The target is an ABM domain-containing protein from Colletotrichum.

Target sequence: MATVFQVTVHVHPRDVSRFLEASEPTIEKMKRESELMYFEMYQMHDSPGTIIWIEKWSEPVDWILKHQMTKDYYNDYFDATEPFYIKPRELKILSPLGPRYAYQKS

Starting nanobody, numbered sequentially along the chain: EVQLVESGGGLVQAGGSLRLSCAASGSTSSIIYVGWYRQAPGKQRVVVASIFLEVFRRYSNSVKGRFTISRDNAKNTVYLQMNSLKPEDTAVYYCWLQDEDTNYYWGQGTQVTVSS

This is the structural model for those sequences.
Amino acid sequence: MATVFQVTVHVHPRDVSRFLEASEPTIEKMKRESELMYFEMYQMHDSPGTIIWIEKWSEPVDWILKHQMTKDYYNDYFDATEPFYIKPRELKILSPLGPRYAYQKS
Amino acid sequence: EVQLVESGGGLVQAGGSLRLSCAASGSTSSIIYVGWYRQAPGKQRVVVASIFLEVFRRYSNSVKGRFTISRDNAKNTVYLQMNSLKPEDTAVYYCWLQDEDTNYYWGQGTQVTVSS
């Protein structure tokens, strides 16, 4: 069962580039995990300091909490990025509805 | 619907210690984040410490090594142990919680005053 995390962070607009740079080492480590199926980061159109990303994992949420979220490199991520936050990060846990409701052009 | 009640604030001399408690009551969904923010007079509310998914304990640089966040799941209570307090730690401390349904809850705050 696949799981989608939608994460929202809020940084000062002047800090966006530094926040993204601070995020890169952890993003590269996540991309090496065989269970990560999709990752993309977005900037909110009318709020430049609001960054949203999607992580799609091939495993159920309980697996992610026990096996993925226990990896030490998340501490490096939080050390590097939390100084930029101007309010709490937000996490939404979503379920894919199946291939009838998904499309990606190759 | 979650209600957060902070306690344990007060007046303390510099170098002293306080332990803040935040009791959560009401219907409980799985908790994603719990944490503490503080707001000094005339300043914005800023993060002090947090626990993400019971795995990651995080601290602001100004409190690392002095403050410890912990959670007692049986009592549905989160704590902030504040040691080696400084006058610049004077603020209203707010408990904060996010559940899996993306609901955010704030306590009413508890005053901490550190005298020199």

Every structure here, and every gain or loss in binding, was a computed prediction that no measurement confirmed.

We begin in the nanobody's CDR3 with Y104N, where the tyrosine lay against the target's E90. The variant ranked far higher than the starting design and became the running best. The asparagine only grazed the target's P88 and E90, but the binder shifted its contacts elsewhere. Its Q98 gained a hydrogen bond to the backbone of target R89, and its F52 and L53 reached target L65 and I93 respectively, while its F56 left target Y74 and F78. Perhaps the bulky ring had kept the rest of the binder from settling.

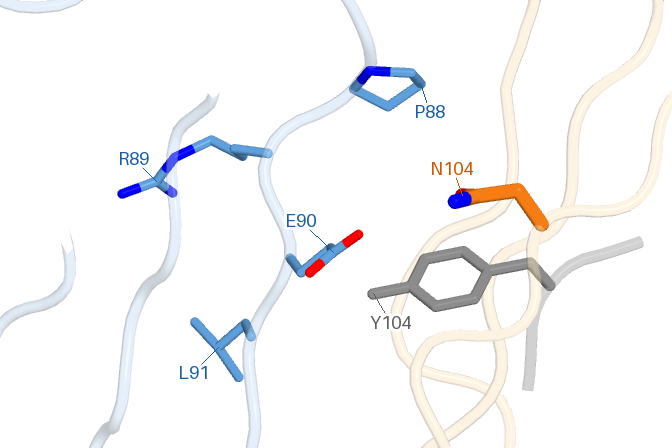
Y104N beside target P88, R89, E90 and L91, with the old side chain in gray, the new one in orange and target residues in blue. The close-ups each come from a single predicted structure, whose polar contacts are dashed; the text follows the consensus of the predictions, so the two can differ.

Over in CDR1, Y33E replaced a tyrosine that was hydrogen-bonded to the target's R89. This one ranked about level with the running best and was set aside. The glutamate formed a salt bridge with R89, while the binder's R58 lost its bridge to target D79. An attractive new charge pair, it seems, need not improve on the hydrogen bond it replaces.

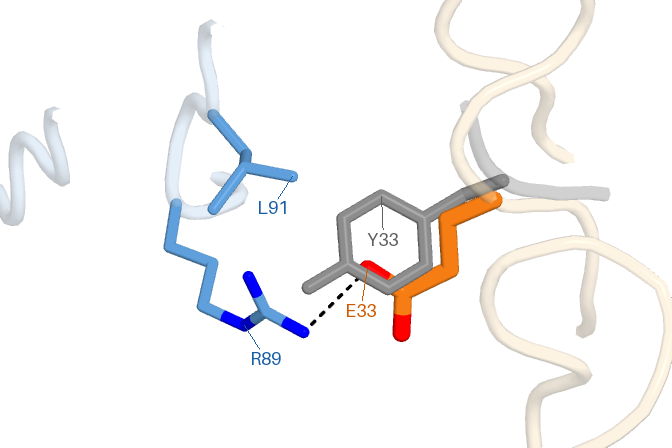
Y33E with target R89 and L91.

V55I enlarged a CDR2 valine that just brushed the target's L65. The ranking hardly moved, so the valine stayed. Isoleucine made the same faint contact, suggesting that its extra carbon found little to lie against.

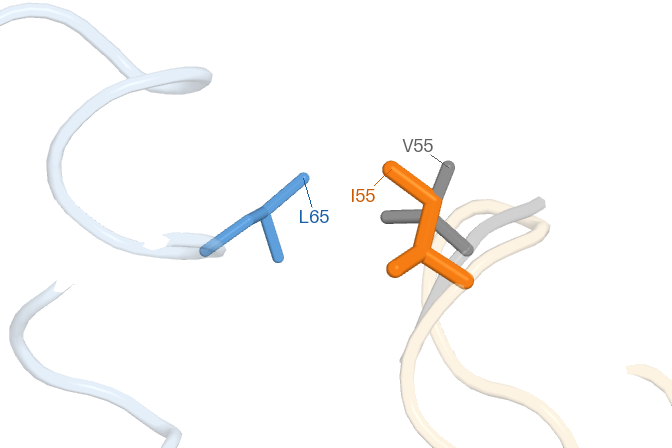
V55I with target L65.

Back at position 33, Y33K put a positive charge in place of the tyrosine bonded to target R89. It ranked much the same as the running best and was not kept. The lysine hydrogen-bonded to R89's backbone, though this brought like charges close together. The binder's N104 gained contact with target P88, and its I32 lost target L91. With either charge tolerated, position 33 probably needed no particular charge at all.

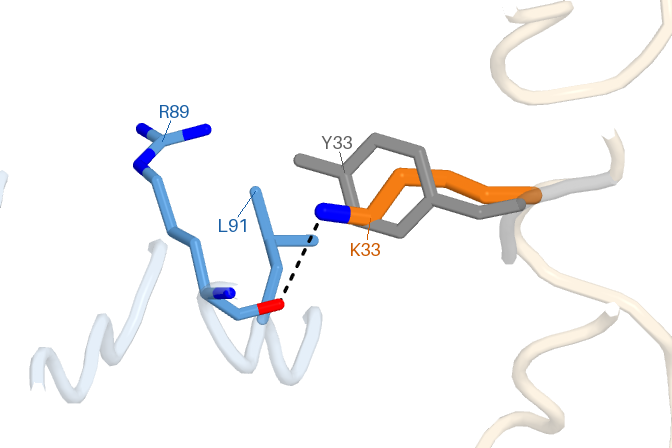
Y33K with target R89 and L91.

Now consider R58D, in CDR2. The arginine rested on the target's F78 and formed salt bridges with D79 and E82, all in a helical stretch. The swap ranked far lower, and the prediction could not place the binder reliably. That left no new contacts to read, but an aspartate would give up the salt bridges and bring a negative charge toward an acidic patch.

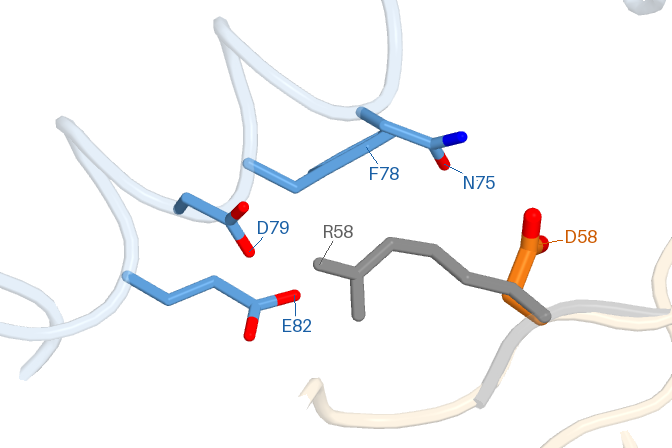
R58D laid onto the earlier design's pose, with target N75, F78, D79 and E82.

N104G removed the CDR3 side chain that lightly touched target P88 and E90. Down went the ranking, by a long way. Glycine held no lasting contact, and the binder moved on the target. Its Y33 lost the bond to R89, and its F52 left L65 and M69, while its L53 moved onto M69 and L91. So smaller was not simply better here. Asparagine may have offered enough substance to steady this region without the bulk of tyrosine.

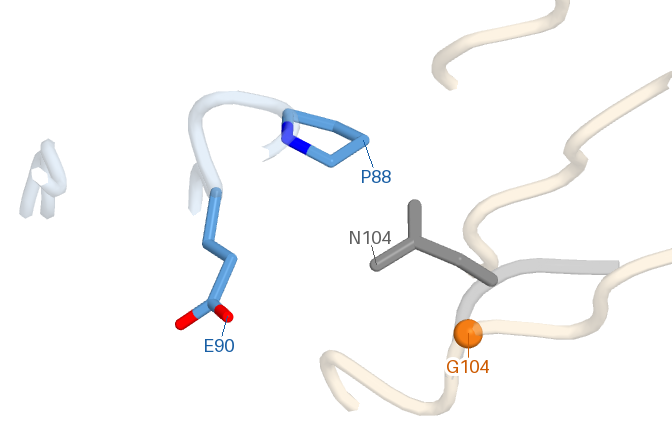
N104G with target P88 and E90.

At the other end of CDR3, W96S exchanged a tryptophan that sat against the target's loop residue P88. This variant ranked far below the running best, with no dependable binding arrangement. Proline rings sit well on aromatic faces, and a small polar serine presumably could not replace that surface.

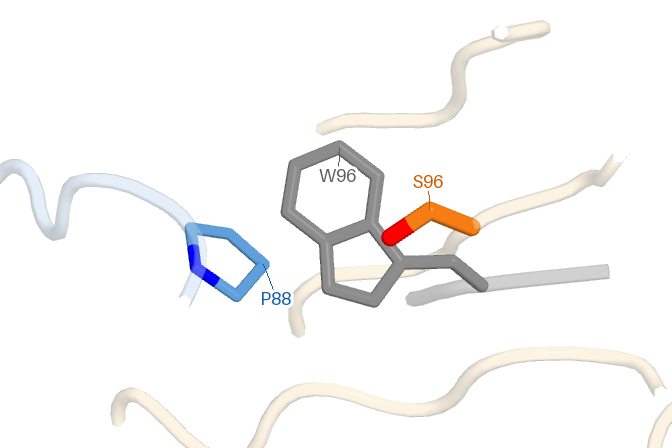
W96S with target P88.

T102N, also in CDR3, changed a threonine that touched E90 and K92 on a target strand. It ranked higher, and the running best now carried Y104N/T102N. The asparagine stayed against E90 and hydrogen-bonded to the backbone of target L91, a partner that the binder's Q98 gave up. The binder's N104 gained contact with P88, and its R58 lost the bridge to D79. A short amide can pair neatly with a strand's exposed backbone, which may explain the gain.

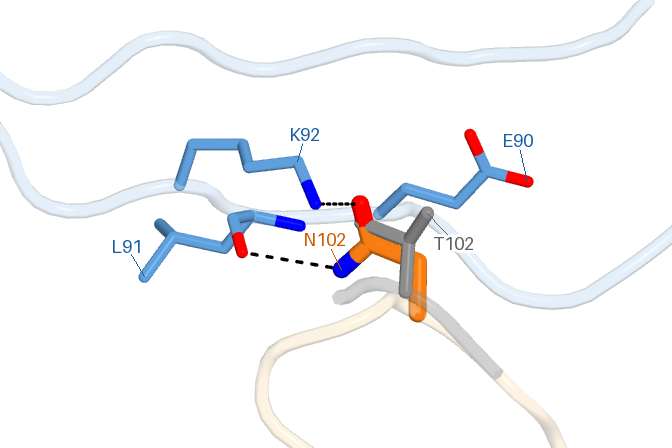
T102N with target E90, L91 and K92.

Then came R58P, at a point when the arginine lay on target F78 and bridged to E82. The result ranked far lower. Proline still touched F78, and the binder's F56 joined it there, but the salt bridge was gone and the binder's F52 lost target L65. Covering F78 was apparently not enough without the charge, and proline may also have strained the backbone.

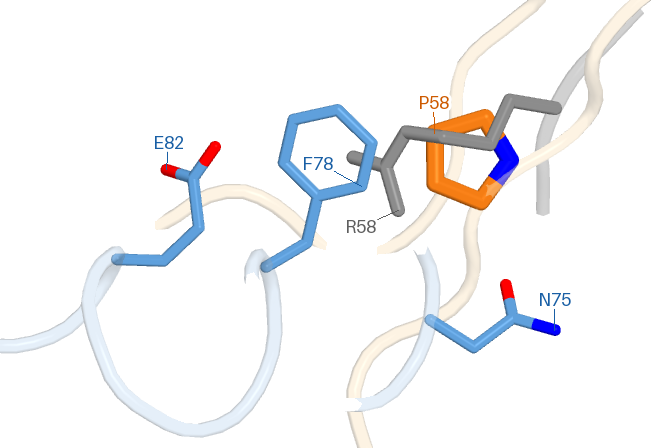
R58P with target N75, F78 and E82.

L53I moved a branch point in a CDR2 leucine that contacted the target's L65 and I93. For so modest a swap, it ranked dramatically lower. The pose changed, with the isoleucine touching L65 and M69 but no longer I93. The binder's F52 traded L65 and M69 for F78 and R89, and its Y33 switched its hydrogen bond to R89's backbone. Branching close to the backbone probably gave the wrong shape for this hydrophobic patch.

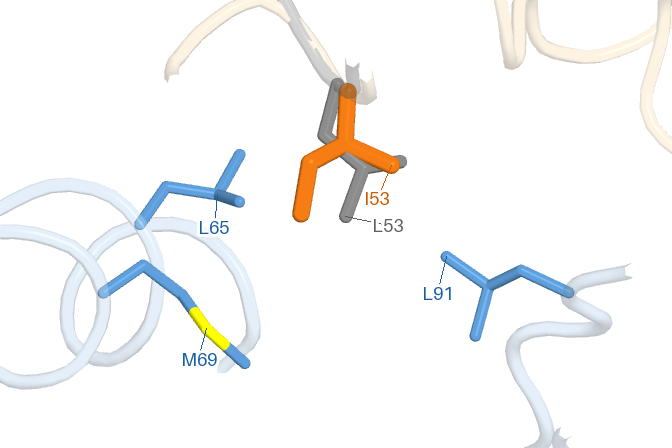
L53I with target L65, M69 and L91, the old binder laid onto the new pose.

What about L53F, with a ring in place of that leucine against target L65 and I93? It too ranked far lower. Phenylalanine kept the same partners, and the binder's R58 regained target D79, but the binder's F56, N61 and N104 lost target T70, D79 and P88 respectively. The contacts did not clearly explain so large a drop, though both swaps at position 53 suggested that leucine's shape mattered beyond its hydrophobicity.

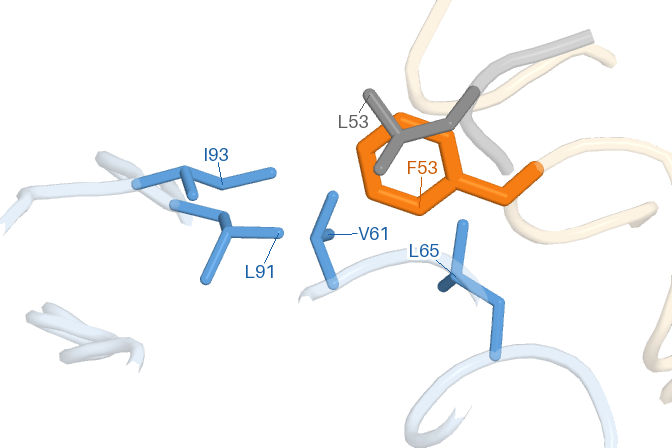
L53F with target V61, L65, L91 and I93.

Next door, F52L replaced a phenylalanine that spanned the target's L65, M69 and L91. The variant ranked higher and was carried forward, giving Y104N/T102N/F52L. Leucine touched only M69, but its neighbors in the binder took up new contacts: L53 with target L91, F56 with F78, and R58 with D79. The binder's F56 lost target T70, and its N61 lost D79. The smaller side chain may have let CDR2 as a whole fit more comfortably.

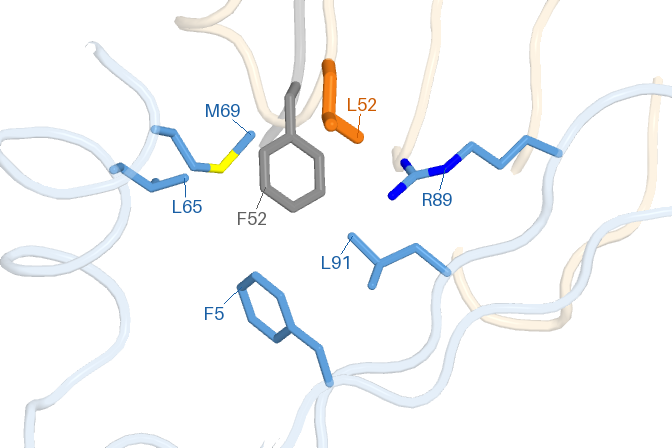
F52L with target F5, L65, M69, R89 and L91.

In CDR1, I32E put a charge where an isoleucine had leaned on the target's L91. That ranked far below the new running best. The glutamate left L91 and only skimmed target I93, although the binder's L52 picked up L91. Most likely a carboxylate, which is costly to strip of water, made a poor neighbor for these hydrophobic side chains.

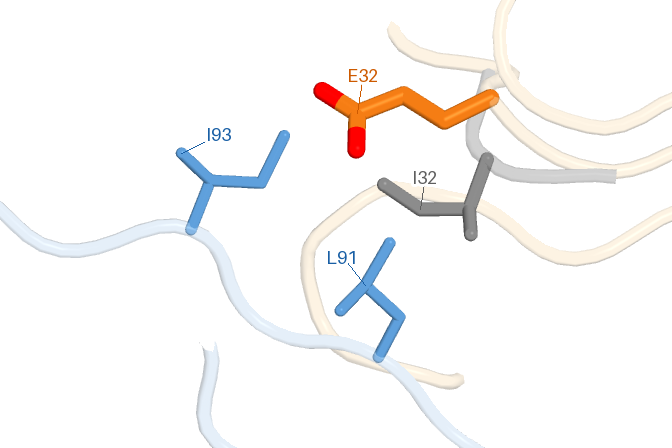
I32E with target L91 and I93.

We return to CDR3 for N102K. In the running best, the asparagine lay against target E90 and K92 and hydrogen-bonded to K92 and the backbone of L91. Lysine ranked far lower. It still touched E90 and K92, but it traded the asparagine's hydrogen bonds for a bond to target T8. The binder's Q98 recovered the L91 backbone, while its N104 lost P88. The long, charged chain seemed a poor substitute for a short amide, especially beside the target's own lysine.

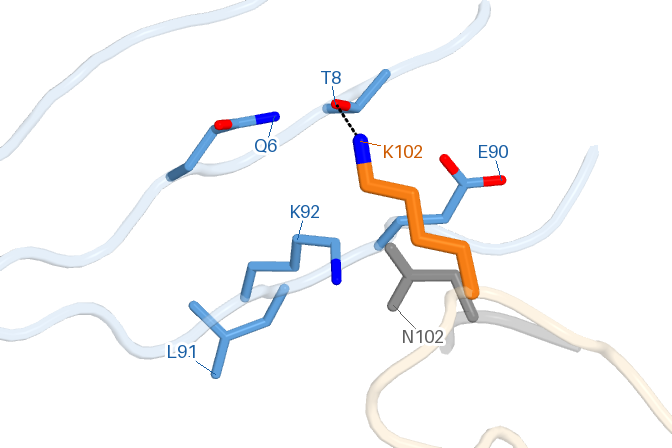
N102K with target Q6, T8, E90, L91 and K92.

T28I changed a CDR1 threonine that had no consistent contact with the target. The ranking was essentially unchanged, and the swap was dropped. Isoleucine found no partner either, so the position was probably too remote to matter. Elsewhere, the binder's R58 gained a hydrogen bond to target N75 and lay less closely against D79.

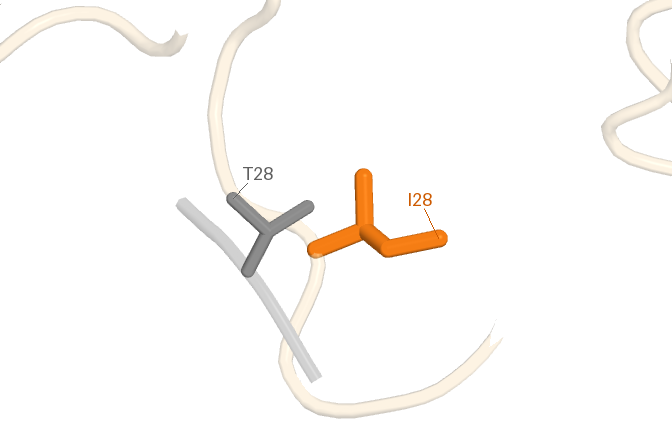
T28I, with no target residue near enough to be drawn.

With Q98K, the residue in question was the CDR3 glutamine hydrogen-bonded to the backbone of target R89. This variant ranked far lower, and no trustworthy pose emerged. One plausible reading is that lysine could not reproduce the amide's bonding and also brought a positive charge near the target's arginine.

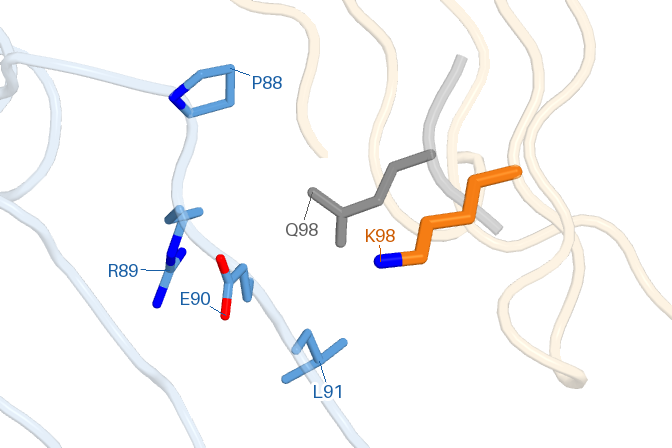
Q98K with target P88, R89, E90 and L91.

N102Q lengthened by one carbon the asparagine that touched target E90 and bonded to K92 and the L91 backbone. It ranked lower, though the fall was milder than with lysine. Glutamine kept the backbone bond and still lay against E90 and K92, but the hydrogen bond to K92 disappeared. The amide evidently helped, and asparagine's length seemed to place it best.

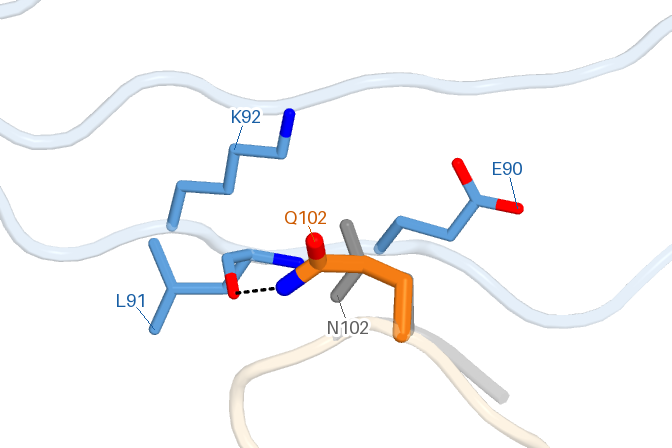
N102Q with target E90, L91 and K92.

In CDR2, F56L took away a ring that contacted the target's M69, Y74 and F78. The two designs ranked about equally, so phenylalanine remained. Leucine held only M69. Meanwhile the binder's L52 gained target L65 and L91, its L53 lost L91, and its R58 lost D79. The ring's aromatic contacts appeared dispensable, perhaps because L52 partly compensated.

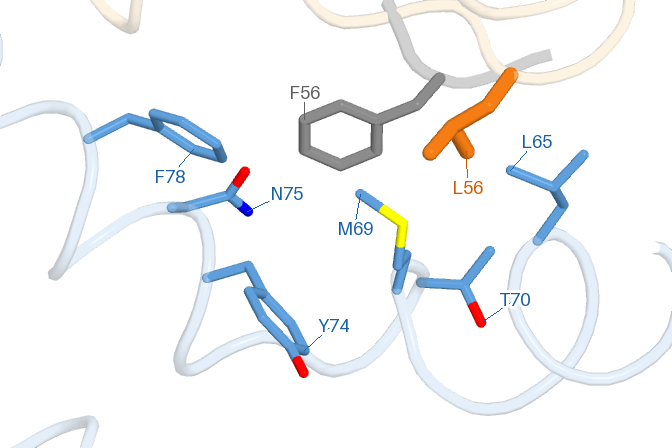
F56L with target L65, M69, T70, Y74, N75 and F78.

R58N put a neutral amide in place of the arginine that lay along target F78 and bridged to D79 and E82. It ranked lower than the running best. Asparagine kept only F78. The binder's V47 and N61 picked up target E82 and D79 respectively, and target L91 passed from the binder's L53 to its L52, but the salt bridges were gone. Every replacement at position 58 removed the positive charge and ranked lower, and asparagine may have cost least because it added neither an opposing charge nor a rigid ring.

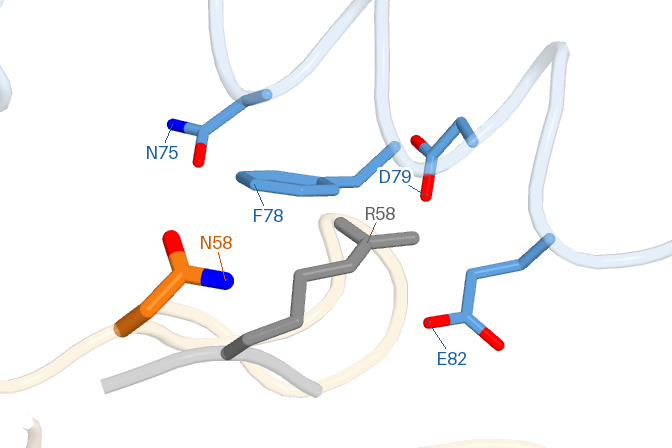
R58N with target N75, F78, D79 and E82.

The best design overall was therefore Y104N/T102N/F52L, which ranked far higher than the start and had a confidently predicted interface.

Final nanobody sequence: EVQLVESGGGLVQAGGSLRLSCAASGSTSSIIYVGWYRQAPGKQRVVVASILLEVFRRYSNSVKGRFTISRDNAKNTVYLQMNSLKPEDTAVYYCWLQDEDNNNYWGQGTQVTVSS

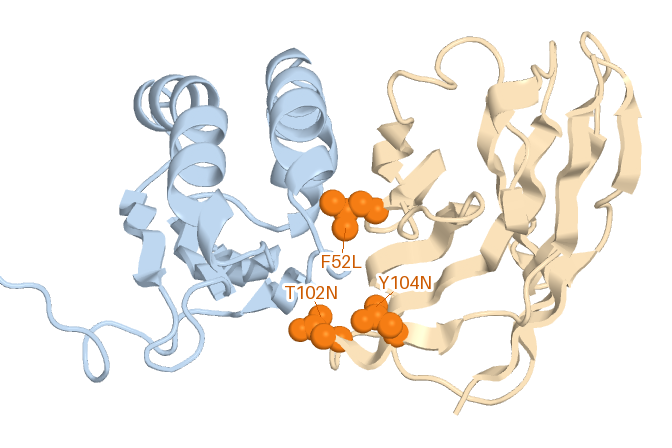
The final complex, with the target in pale blue, the binder in pale orange and the side chains that differ from the start as orange spheres.

So what did this target want from a binder? Toward its acidic D79 and E82, the predictions favored arginine at binder position 58, with the framework's K64 also bridging to D79. On the hydrophobic surface formed by target L65, M69, L91 and I93, they favored leucines at binder positions 52 and 53 and isoleucine at 32. Around target P88 they favored the binder's W96, accompanied by its W106 and a modest asparagine at 104. Along target R89 to K92, they favored neutral amides that could reach the backbone, with glutamine at binder position 98 and asparagine at 102.

Binder positions 28, 33, 55 and 56 tolerated the swaps tried there without benefiting. The predictions argued against losing the charge at 58 or the ring at 96, reshaping the leucine at 53, and putting an acid at 32, a lysine at 98 or a longer side chain at 102. They also favored moving away from the rings at 52 and 104, while stopping short of glycine at 104.